# A minibinder at the strand edge of a PqqD family chaperone

A tryptophan, set in a β-strand near the N-terminus, is the most distinctive residue of this binding site. The target is a PqqD family peptide modification chaperone from *Microbacterium esteraromaticum*, possibly a single domain of it, and the binder is an 85-residue miniprotein. All structures here are modelled, and every verdict on binding is a prediction drawn from them rather than a measurement.

Target sequence: MRIADSVAWTDNGGRVVVLDLAEPASAPIALEASAASIWHEIAGRDDIRIDALLTSLASAFETTESEIRQDVETVVARLVESRLLVP

Starting binder: SIPFQLVLGMSKKYQKRLQRIVQKVKEKIQELKRGDDSDDDDDSDDISVSELVSLVLEAFDKIADGEDPEEAIEELEKKVQKILR

Structure prediction before any mutation:
């Protein structure tokens, strides 16, 4: 999965503001808390697999992949649905 | 559930104004990208695209921080209009 080519975003410490430049009707969105952390991990690579994402996030959050898997997969699915990520 | 904040808790009229500005910014970016496919790598067009994107994102960031949406949107409108001239 990777961030869509037409997406611009800014990193503001604890928040990521994301704008889809290709979708005329879309408004910018704010990703906060763990959603911002998930975005940062995806943005740090050209293409990342869900397994690698979970391993990296589990390490960063000091937890296990099983504890975060459902939340991470939910955020990823919403971002794909919003066309901000390409699976 | 993880908060997926689509809109920063402002009234529909502010959302519509912001969406219109964003649409104008997107249209200008498409125009600049079309002209930037030339054989000359001119950084001035990239600066204008980056500046427009930064202004939009900055305005949303201010509203997310709890600043007055009307003031943030008015400032964005002014800055974008200066660039789009």
């Amino acid at each position: 999965m990777r961030i869509a080519d037409s997406v611009a975003w800014t990193d503001n410490g604890g928040r990521v503001v994301v704008l889809d430049l290709a979708e005329p009707a879309s408004a910018p969105i704010a990703l906060e808390a763990s959603a911002a952390s998930i975005w940062h991990e995806i943005a740090g690579r050209d293409d990342i697999r869900i397994d690698a994402l979970l391993t990296s996030l589990a390490s960063a959050f000091e937890t296990t992949e099983s504890e975060i898997r459902q939340d991470v997969e939910t955020v990823v699915a919403r971002l794909v649905e919003s066309r901000l990520l390409v699976p | 559930s993880i908060p997926f904040q689509l809109v920063l808790g402002m009234s529909k009229k502010y959302q519509k104004r912001l969406q219109r500005i964003v649409q104008k910014v997107k249209e200008k970016i498409q125009e600049l990208k079309r002209g930037d496919d030339s054989d000359d790598d001119d950084d001035s067009d990239d600066i204008s695209v980056s500046e427009l994107v930064s202004l939009v994102l900055e305005a949303f960031d201010k509203i997310a921080d709890g600043e007055d949406p009307e003031e943030a949107i008015e400032e964005l409108e002014k800055k974008v209009q200066k660039i789009l001239r």

Initially, the binder's third helix lies across the target's strands, with binder L57 against the tryptophan, W9, and binder D61 and D65 paired with target R15. From the first helix, binder K26 hydrogen-bonds to the target loop spanning D20 to S26. The binder's N-terminal segment reaches toward target I29, L31 and the neighbouring helices.

Each variant is made from the current lead, the best design so far, and compared with it. Mutations always refer to the binder.

## 1. F4N+Q5G

Binder F4, in the N-terminal loop, rests on target I29, L31, R78 and L79, while Q5, in the first strand, grazes I29 and A30. Predicted affinity is essentially unchanged, and the starting design remains the current lead. Neither N4 nor G5 keeps a lasting contact, which suggests that the phenylalanine contributes less than its hydrophobic surroundings imply.

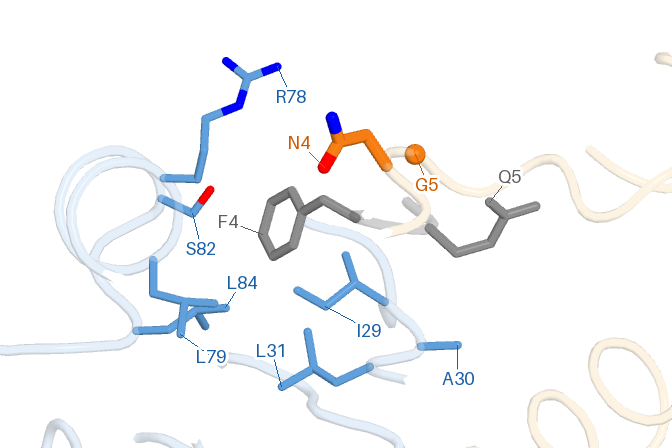
F4N+Q5G near target I29, L31, R78 and L79, with old side chains gray, new ones orange and target residues blue. Each close-up shows one of several predicted models, with close polar atoms joined by dashes; some don't hold up in repeat predictions, and the text doesn't count them.

## 2. L8K+I29L

The binder's L8, in the strand, makes no lasting contact, and its I29, in the first helix, only brushes target L21. The modelled interaction holds steady, so neither mutation is kept. Binder L29 settles against L21, while K8 stays unengaged. A conservative exchange at the rim probably buries too little extra surface to matter.

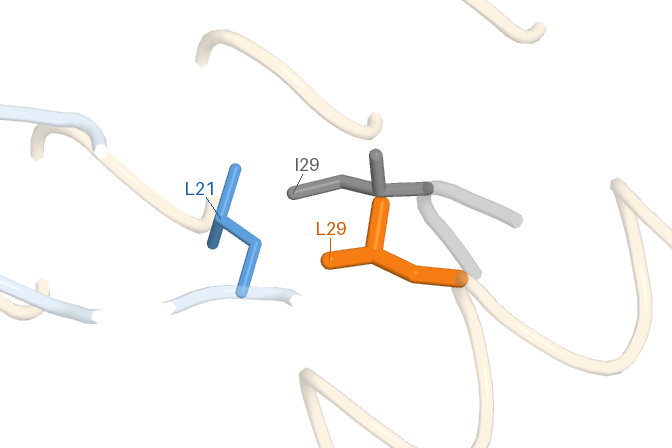
I29L beside target L21.

## 3. I2N+L6I

Binder I2, in the terminal loop, lies against target A35 and V75, and L6, in the strand, skims P28. There is neither a predicted gain nor a loss, and the pair is dropped. N2 retains just a glancing contact with target R78, whereas I6 meets target I29. One hydrophobic contact may simply replace another.

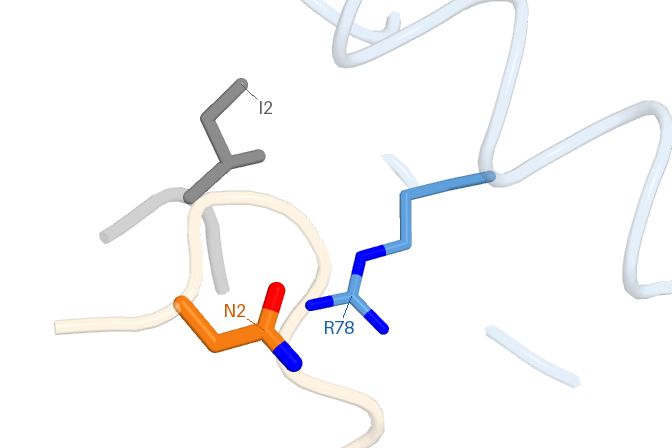
I2N near target R78, with the old binder superposed on the new pose.

## 4. Q19M+D61Y

Binder Q19, in the first helix, grazes target A25. D61, in the third, hydrogen-bonds to target N12, contacts V17 and forms a salt bridge with R15. Predicted affinity stays level, and the current lead stands. Y61 keeps the N12 hydrogen bond and lies against R15 and V17, the backbone of binder A64 gains a hydrogen bond to R15, and M19 remains peripheral. These contacts may compensate for the missing salt bridge.

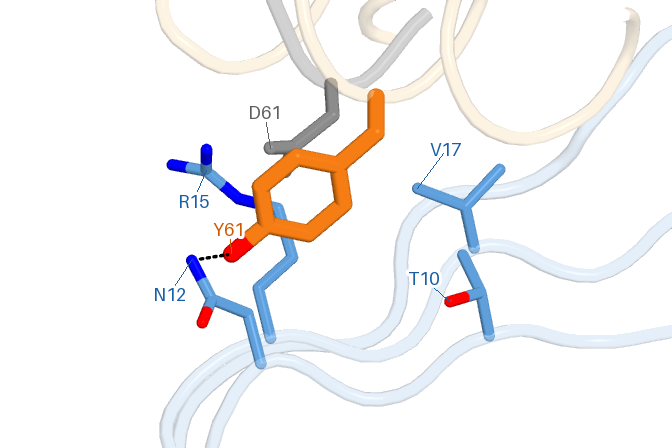
D61Y among target N12, R15 and V17.

## 5. I2L+L6N

These mutations replace binder I2, on target A35 and V75, and L6, at the fringe of P28. The modelled interaction is about as strong as before, and neither is retained. L2 moves onto target S34, D71 and V72, while N6 only brushes P28 and I29. The terminus appears to have several comparable resting places.

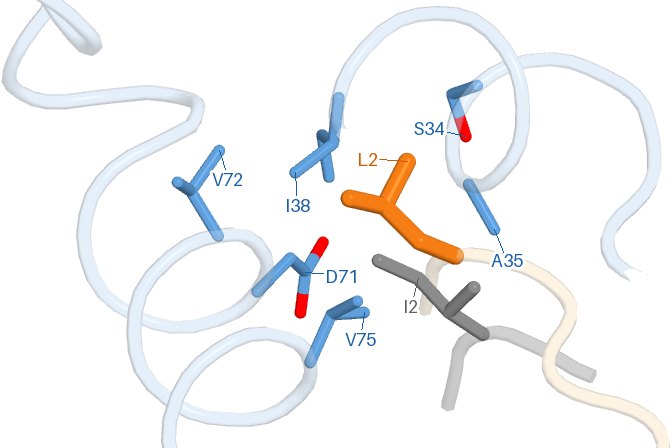
I2L near target S34, A35, D71, V72 and V75.

## 6. L6I+A64F

Binder L6 skims target P28, and A64, in the third helix, sits against R15. Predicted affinity hardly moves, leaving the current lead in place. F64 spreads over target R15, V17, I29 and A30, and I6 meets E32. However, the binder shifts and its K26 loses the hydrogen bond to the target's S26 backbone, which may cancel the added packing.

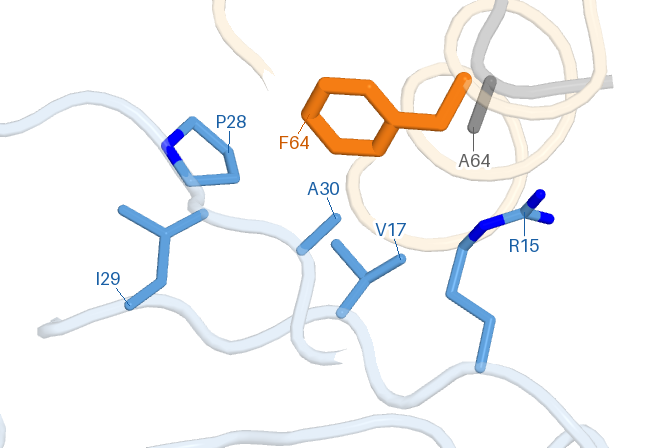
A64F over target R15, V17, I29 and A30.

## 7. I2Y+L6M

Larger or longer side chains replace binder I2, on target A35 and V75, and L6, near P28. The result is a predicted tie, so the pair is set aside. Y2 reaches target S34, F61 and I68, and the terminus gains hydrogen bonds to S34 and D71. M6 takes up target L31, R78 and L79, while binder F4 leaves L31 and R78. This looks more like redistributing contacts than adding them.

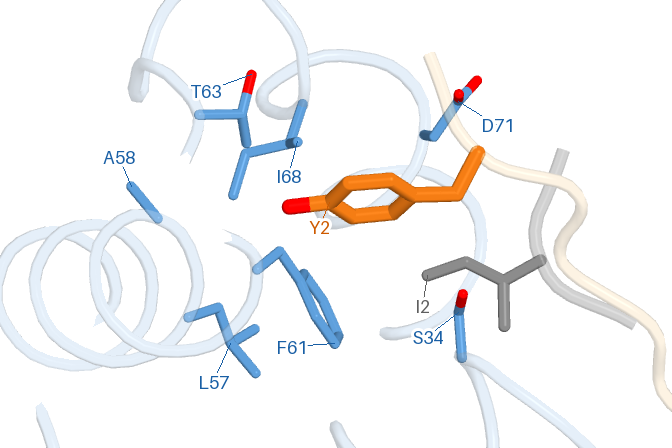
I2Y near target S34, F61, I68 and D71, with the old binder superposed on the new pose.

## 8. L6F+F60M

Binder L6 lies just at the edge of target P28, while F60, in the third helix, covers V17 and P28. No appreciable change in affinity is predicted, and neither mutation is adopted. M60 preserves both contacts, suggesting that a flexible hydrophobe can serve here. F6 occupies target L31, R78 and L79, but binder F4 loses L31 and K26 loses L19, apparently another even trade.

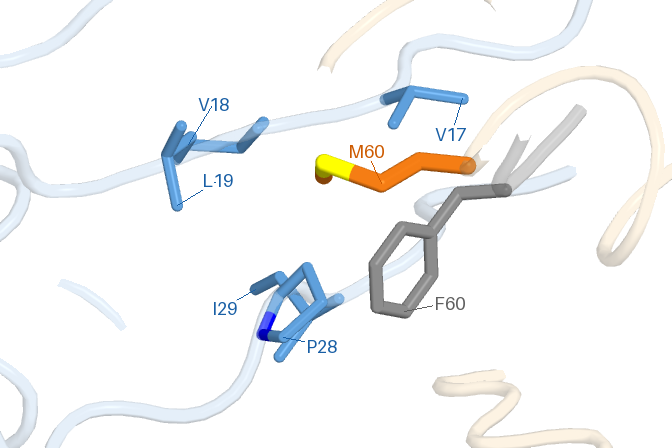
F60M against target V17 and P28.

## 9. I2N+Q5G

This variant removes binder I2 from target A35 and V75, and Q5 from the margin of I29 and A30. The modelled interaction is comparable, and the starting design remains the current lead. N2 and G5 merely brush target R78 and I29, respectively. Neither original side chain seems essential in this pose.

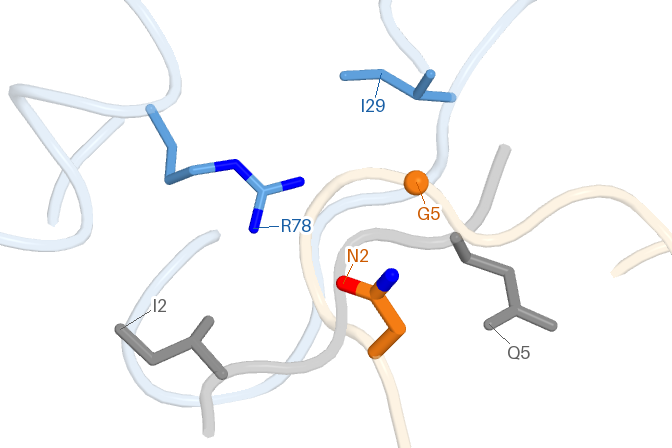
I2N+Q5G near target I29 and R78, with the old binder superposed on the new pose.

## 10. F4R+L6I

Binder F4 rests on target I29, L31, R78 and L79, and L6 skims P28. Predicted affinity rises, and this variant becomes the current lead. R4 forms a salt bridge with target E32 and a backbone-to-backbone hydrogen bond with A30, despite lying near the like-charged R15. I6 contacts target V17, P28, I29 and A30, and binder P3 settles on L31.

Pairing with the target's strand edge plausibly gives the segment a more definite position. L6I brings no predicted gain in variants 3 and 6, so the benefit may come from R4 or from the combination.

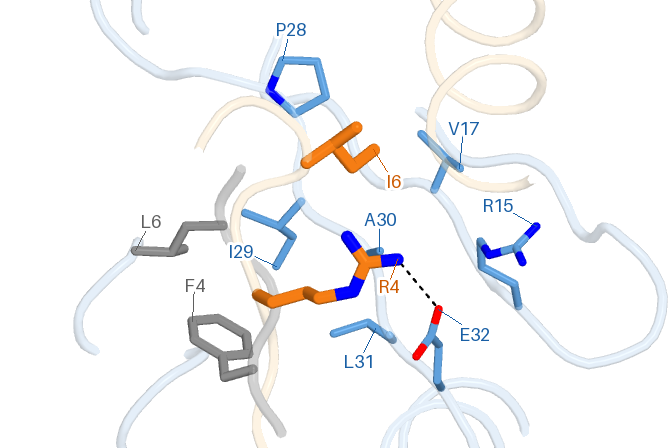
F4R+L6I near target R15, V17, P28, I29, A30 and E32.

## 11. I2D+V53F

In the current lead, binder I2 contacts target R78, and V53, in the third helix, contacts L21. Predicted affinity falls sharply, and the variant is discarded. No reliable pose emerges, so there are no new contacts to interpret. Phenylalanine may be too bulky beside L21, or the new charge may disturb the terminus.

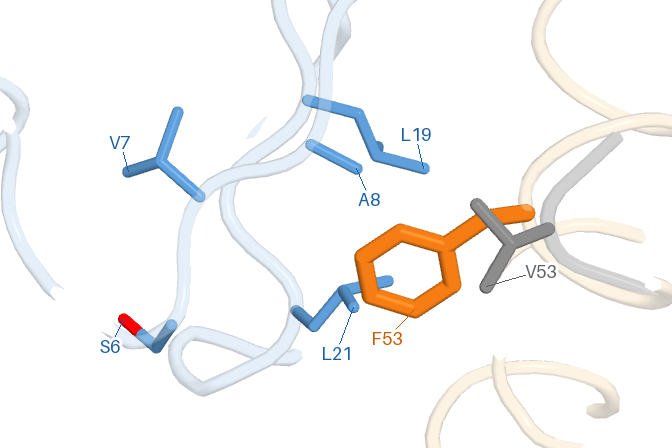
V53F near target A8, L19 and L21, with the variant superposed on the earlier design's pose.

## 12. Q5G+L8V

Binder Q5 grazes target P28 and I29, while L8 has no lasting partner. The modelled interaction gets stronger, and both mutations enter the current lead. The pose shifts, so that binder V8 now pairs its backbone with target A30 in place of R4, and I6 pairs with E32. The backbones of binder P3 and G5 hydrogen-bond to target S34, and I2 reaches I68.

The strand has effectively slid into a new register. Valine's preference for β-structure and glycine's flexibility could both favor this, although Q5G gives no predicted gain in variants 1 and 9.

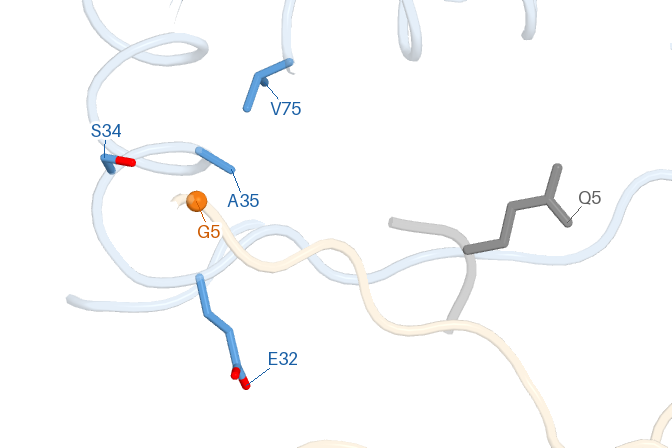
Q5G near target E32, S34 and A35, with the old binder superposed on the new pose.

## 13. P3I+I6M

Binder P3 accepts a backbone hydrogen bond from target S34, and I6 both pairs with and leans on E32. A large predicted loss follows, and the current lead stands. I3 moves to target L31 and M6 pairs with P28, while binder I2 loses I68 and V7 loses L31. The strand seems to slip out of register, perhaps because proline's rigidity, isoleucine's β-branching or both help to hold it.

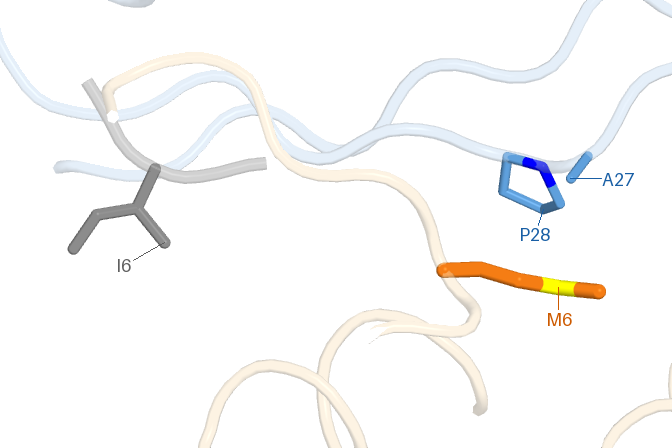
I6M near target A27 and P28, with the old binder superposed on the new pose.

## 14. I29T+D65N

Binder I29 brushes target L21, and D65, in the third helix, forms a salt bridge with R15. Together the mutations are expected to hurt considerably, and they are rejected. T29 loses touch with the target, while N65 keeps a hydrogen bond to R15 without the charge pairing. Weaker electrostatics is a plausible cause, though threonine could also destabilize the first helix.

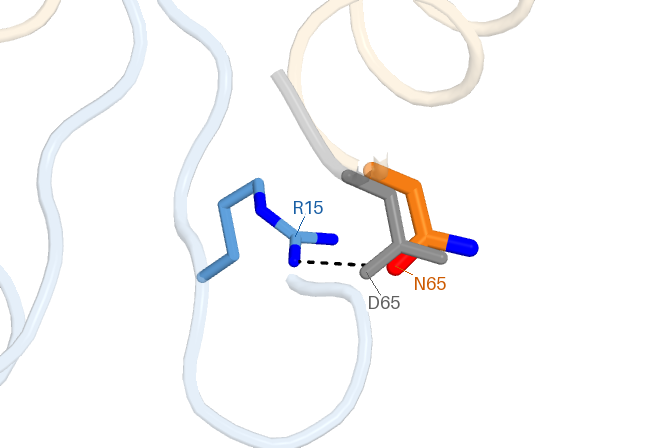
D65N beside target R15.

## 15. I6D+V7I

Binder I6 pairs with target E32, and its strand neighbour V7 rests on I29, L31 and R78. Predicted affinity falls, so the current lead is retained. I7 keeps the same partners, and D6 keeps the backbone pairing but brings a negative charge close to E32. Repulsion and lost packing at position 6 are the likelier explanation.

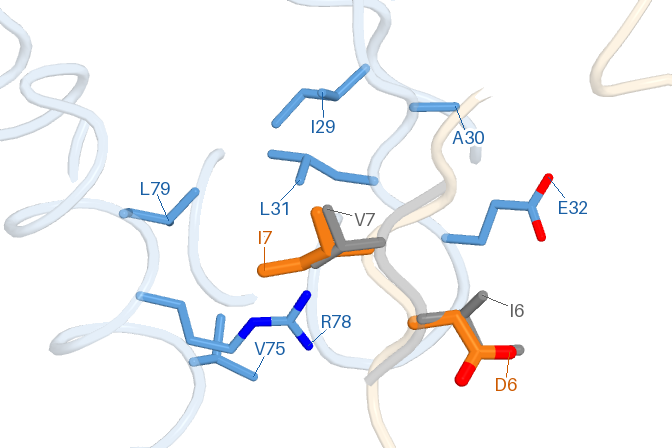
I6D+V7I near target I29, L31, E32 and R78.

## 16. P3L+V7S

Binder P3 hydrogen-bonds to target S34, and V7 covers I29, L31 and R78. The modelled interaction gets weaker, and the pair is dropped. S7 makes no lasting contact, while L3 moves onto target L31, R78 and L79. The pose shifts, breaking the bonds from binder G5 to S34 and from I6 to E32. Serine probably cannot anchor the strand on this hydrophobic patch, and losing proline may compound the problem.

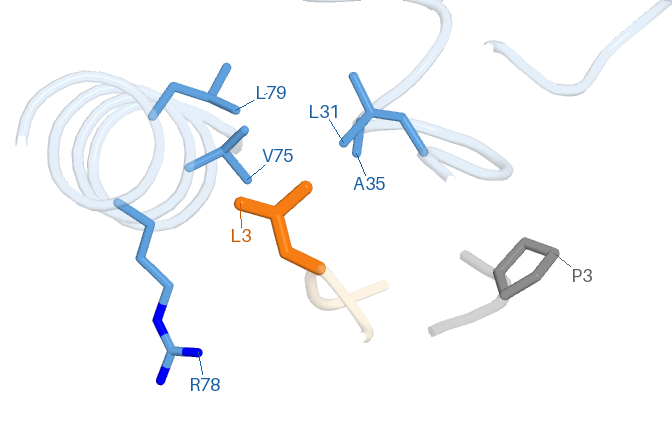
P3L near target L31, R78 and L79, with the old binder superposed on the new pose.

## 17. G9L+V53I

Binder G9, in the loop after the strand, has no lasting contact, and V53 only grazes target A8 and L21. The predicted gain is large, and this variant becomes the current lead. L9 lies against target I29, and I53 properly engages A8 and L21. Binder V8 also gains E32, while K26 trades L21 for L19 and bonds to the S26 backbone. Both mutations appear to fill hydrophobic gaps, though their separate contributions are unknown.

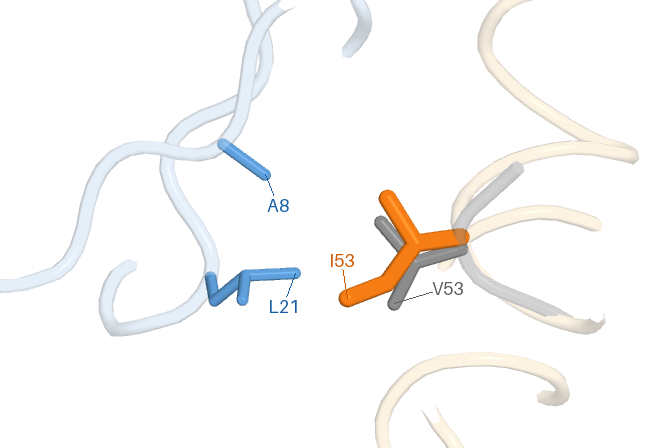
V53I between target A8 and L21.

## 18. K26H+D61N

Binder K26 lies on target L19 and hydrogen-bonds to S26 and to the backbone of D20, E23 and S26. D61 contacts target N12 and V17 and pairs with R15. Predicted affinity falls steeply, and neither mutation is kept. H26 engages only target L21 and A22, N61 lacks the salt bridge, and the pose shifts so that binder G5 displaces I6 opposite E32.

Histidine lacks lysine's reach and its ammonium group, which suits a cluster of backbone carbonyls. Since variant 4 tolerates losing the same salt bridge, K26H is the stronger suspect, but it is not tested alone.

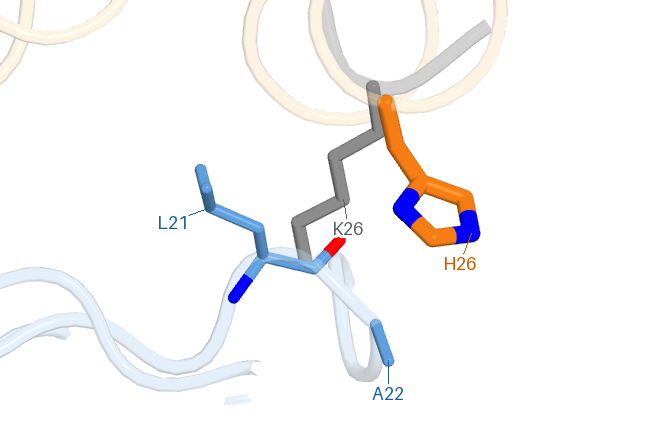
K26H near target L21 and A22, with the old binder superposed on the new pose.

## 19. R4F+A64F

Binder R4 now only brushes target A33, S34 and D71, and A64 sits against R15. The modelled interaction gets much weaker, so the current lead stands. F4 spreads across the target's helices, including I38, F61 and I68, and F64 extends over V17 and P28 to A30. Meanwhile, binder I2 loses I68, P3 loses its S34 bond and K26 loses L19. The rings may crowd the repositioned strand, since both are tolerated in variant 6, but the contacts do not fully explain so large a loss.

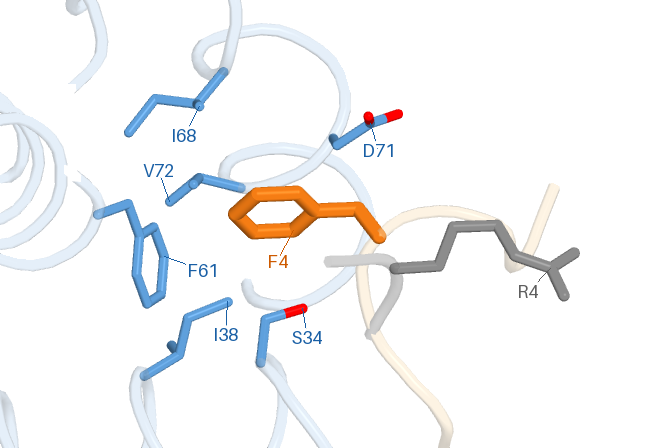
R4F among target S34, I38, F61, I68 and D71.

## What the target asks of a binder

The best design is variant 17, which carries F4R+Q5G+L6I+L8V+G9L+V53I. Its interface is confidently modelled, and its predicted affinity is far above that of the starting design.

Final binder: SIPRGIVVLMSKKYQKRLQRIVQKVKEKIQELKRGDDSDDDDDSDDISVSELISLVLEAFDKIADGEDPEEAIEELEKKVQKILR

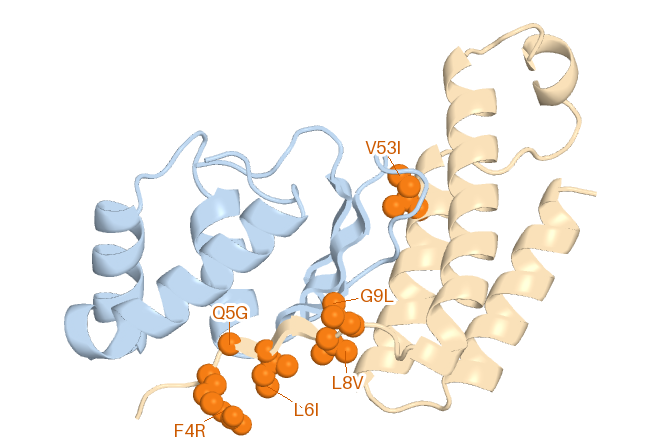
The final complex, with the target pale blue, the binder pale orange and side chains that differ from the start as orange spheres.

The predictions favor a binder strand paired with target A30 and E32, with β-branched hydrophobes at binder positions 6 to 8. Ahead of it, P3 and G5 present their backbones to target S34, and behind it L9 covers target I29. On the third helix, they favor isoleucine at 53 against target A8 and L21, with hydrophobic V56, L57 and F60 over the surface around W9, V17, L19 and P28. The polar anchors are binder K26, in the target's D20 to S26 loop, and D61 and D65, beside target R15.

The predictions disfavor an acid at binder position 6, a small polar residue at 7, replacement of P3 or K26, and neutralizing D65. They also caution against phenylalanine at 53, or at 4 and 64 together once the strand is paired. Because every variant combines mutations, these preferences remain inferences. Overall, they favor modest additions of packing that preserve the strand's register over bulky side chains that merely touch more surface.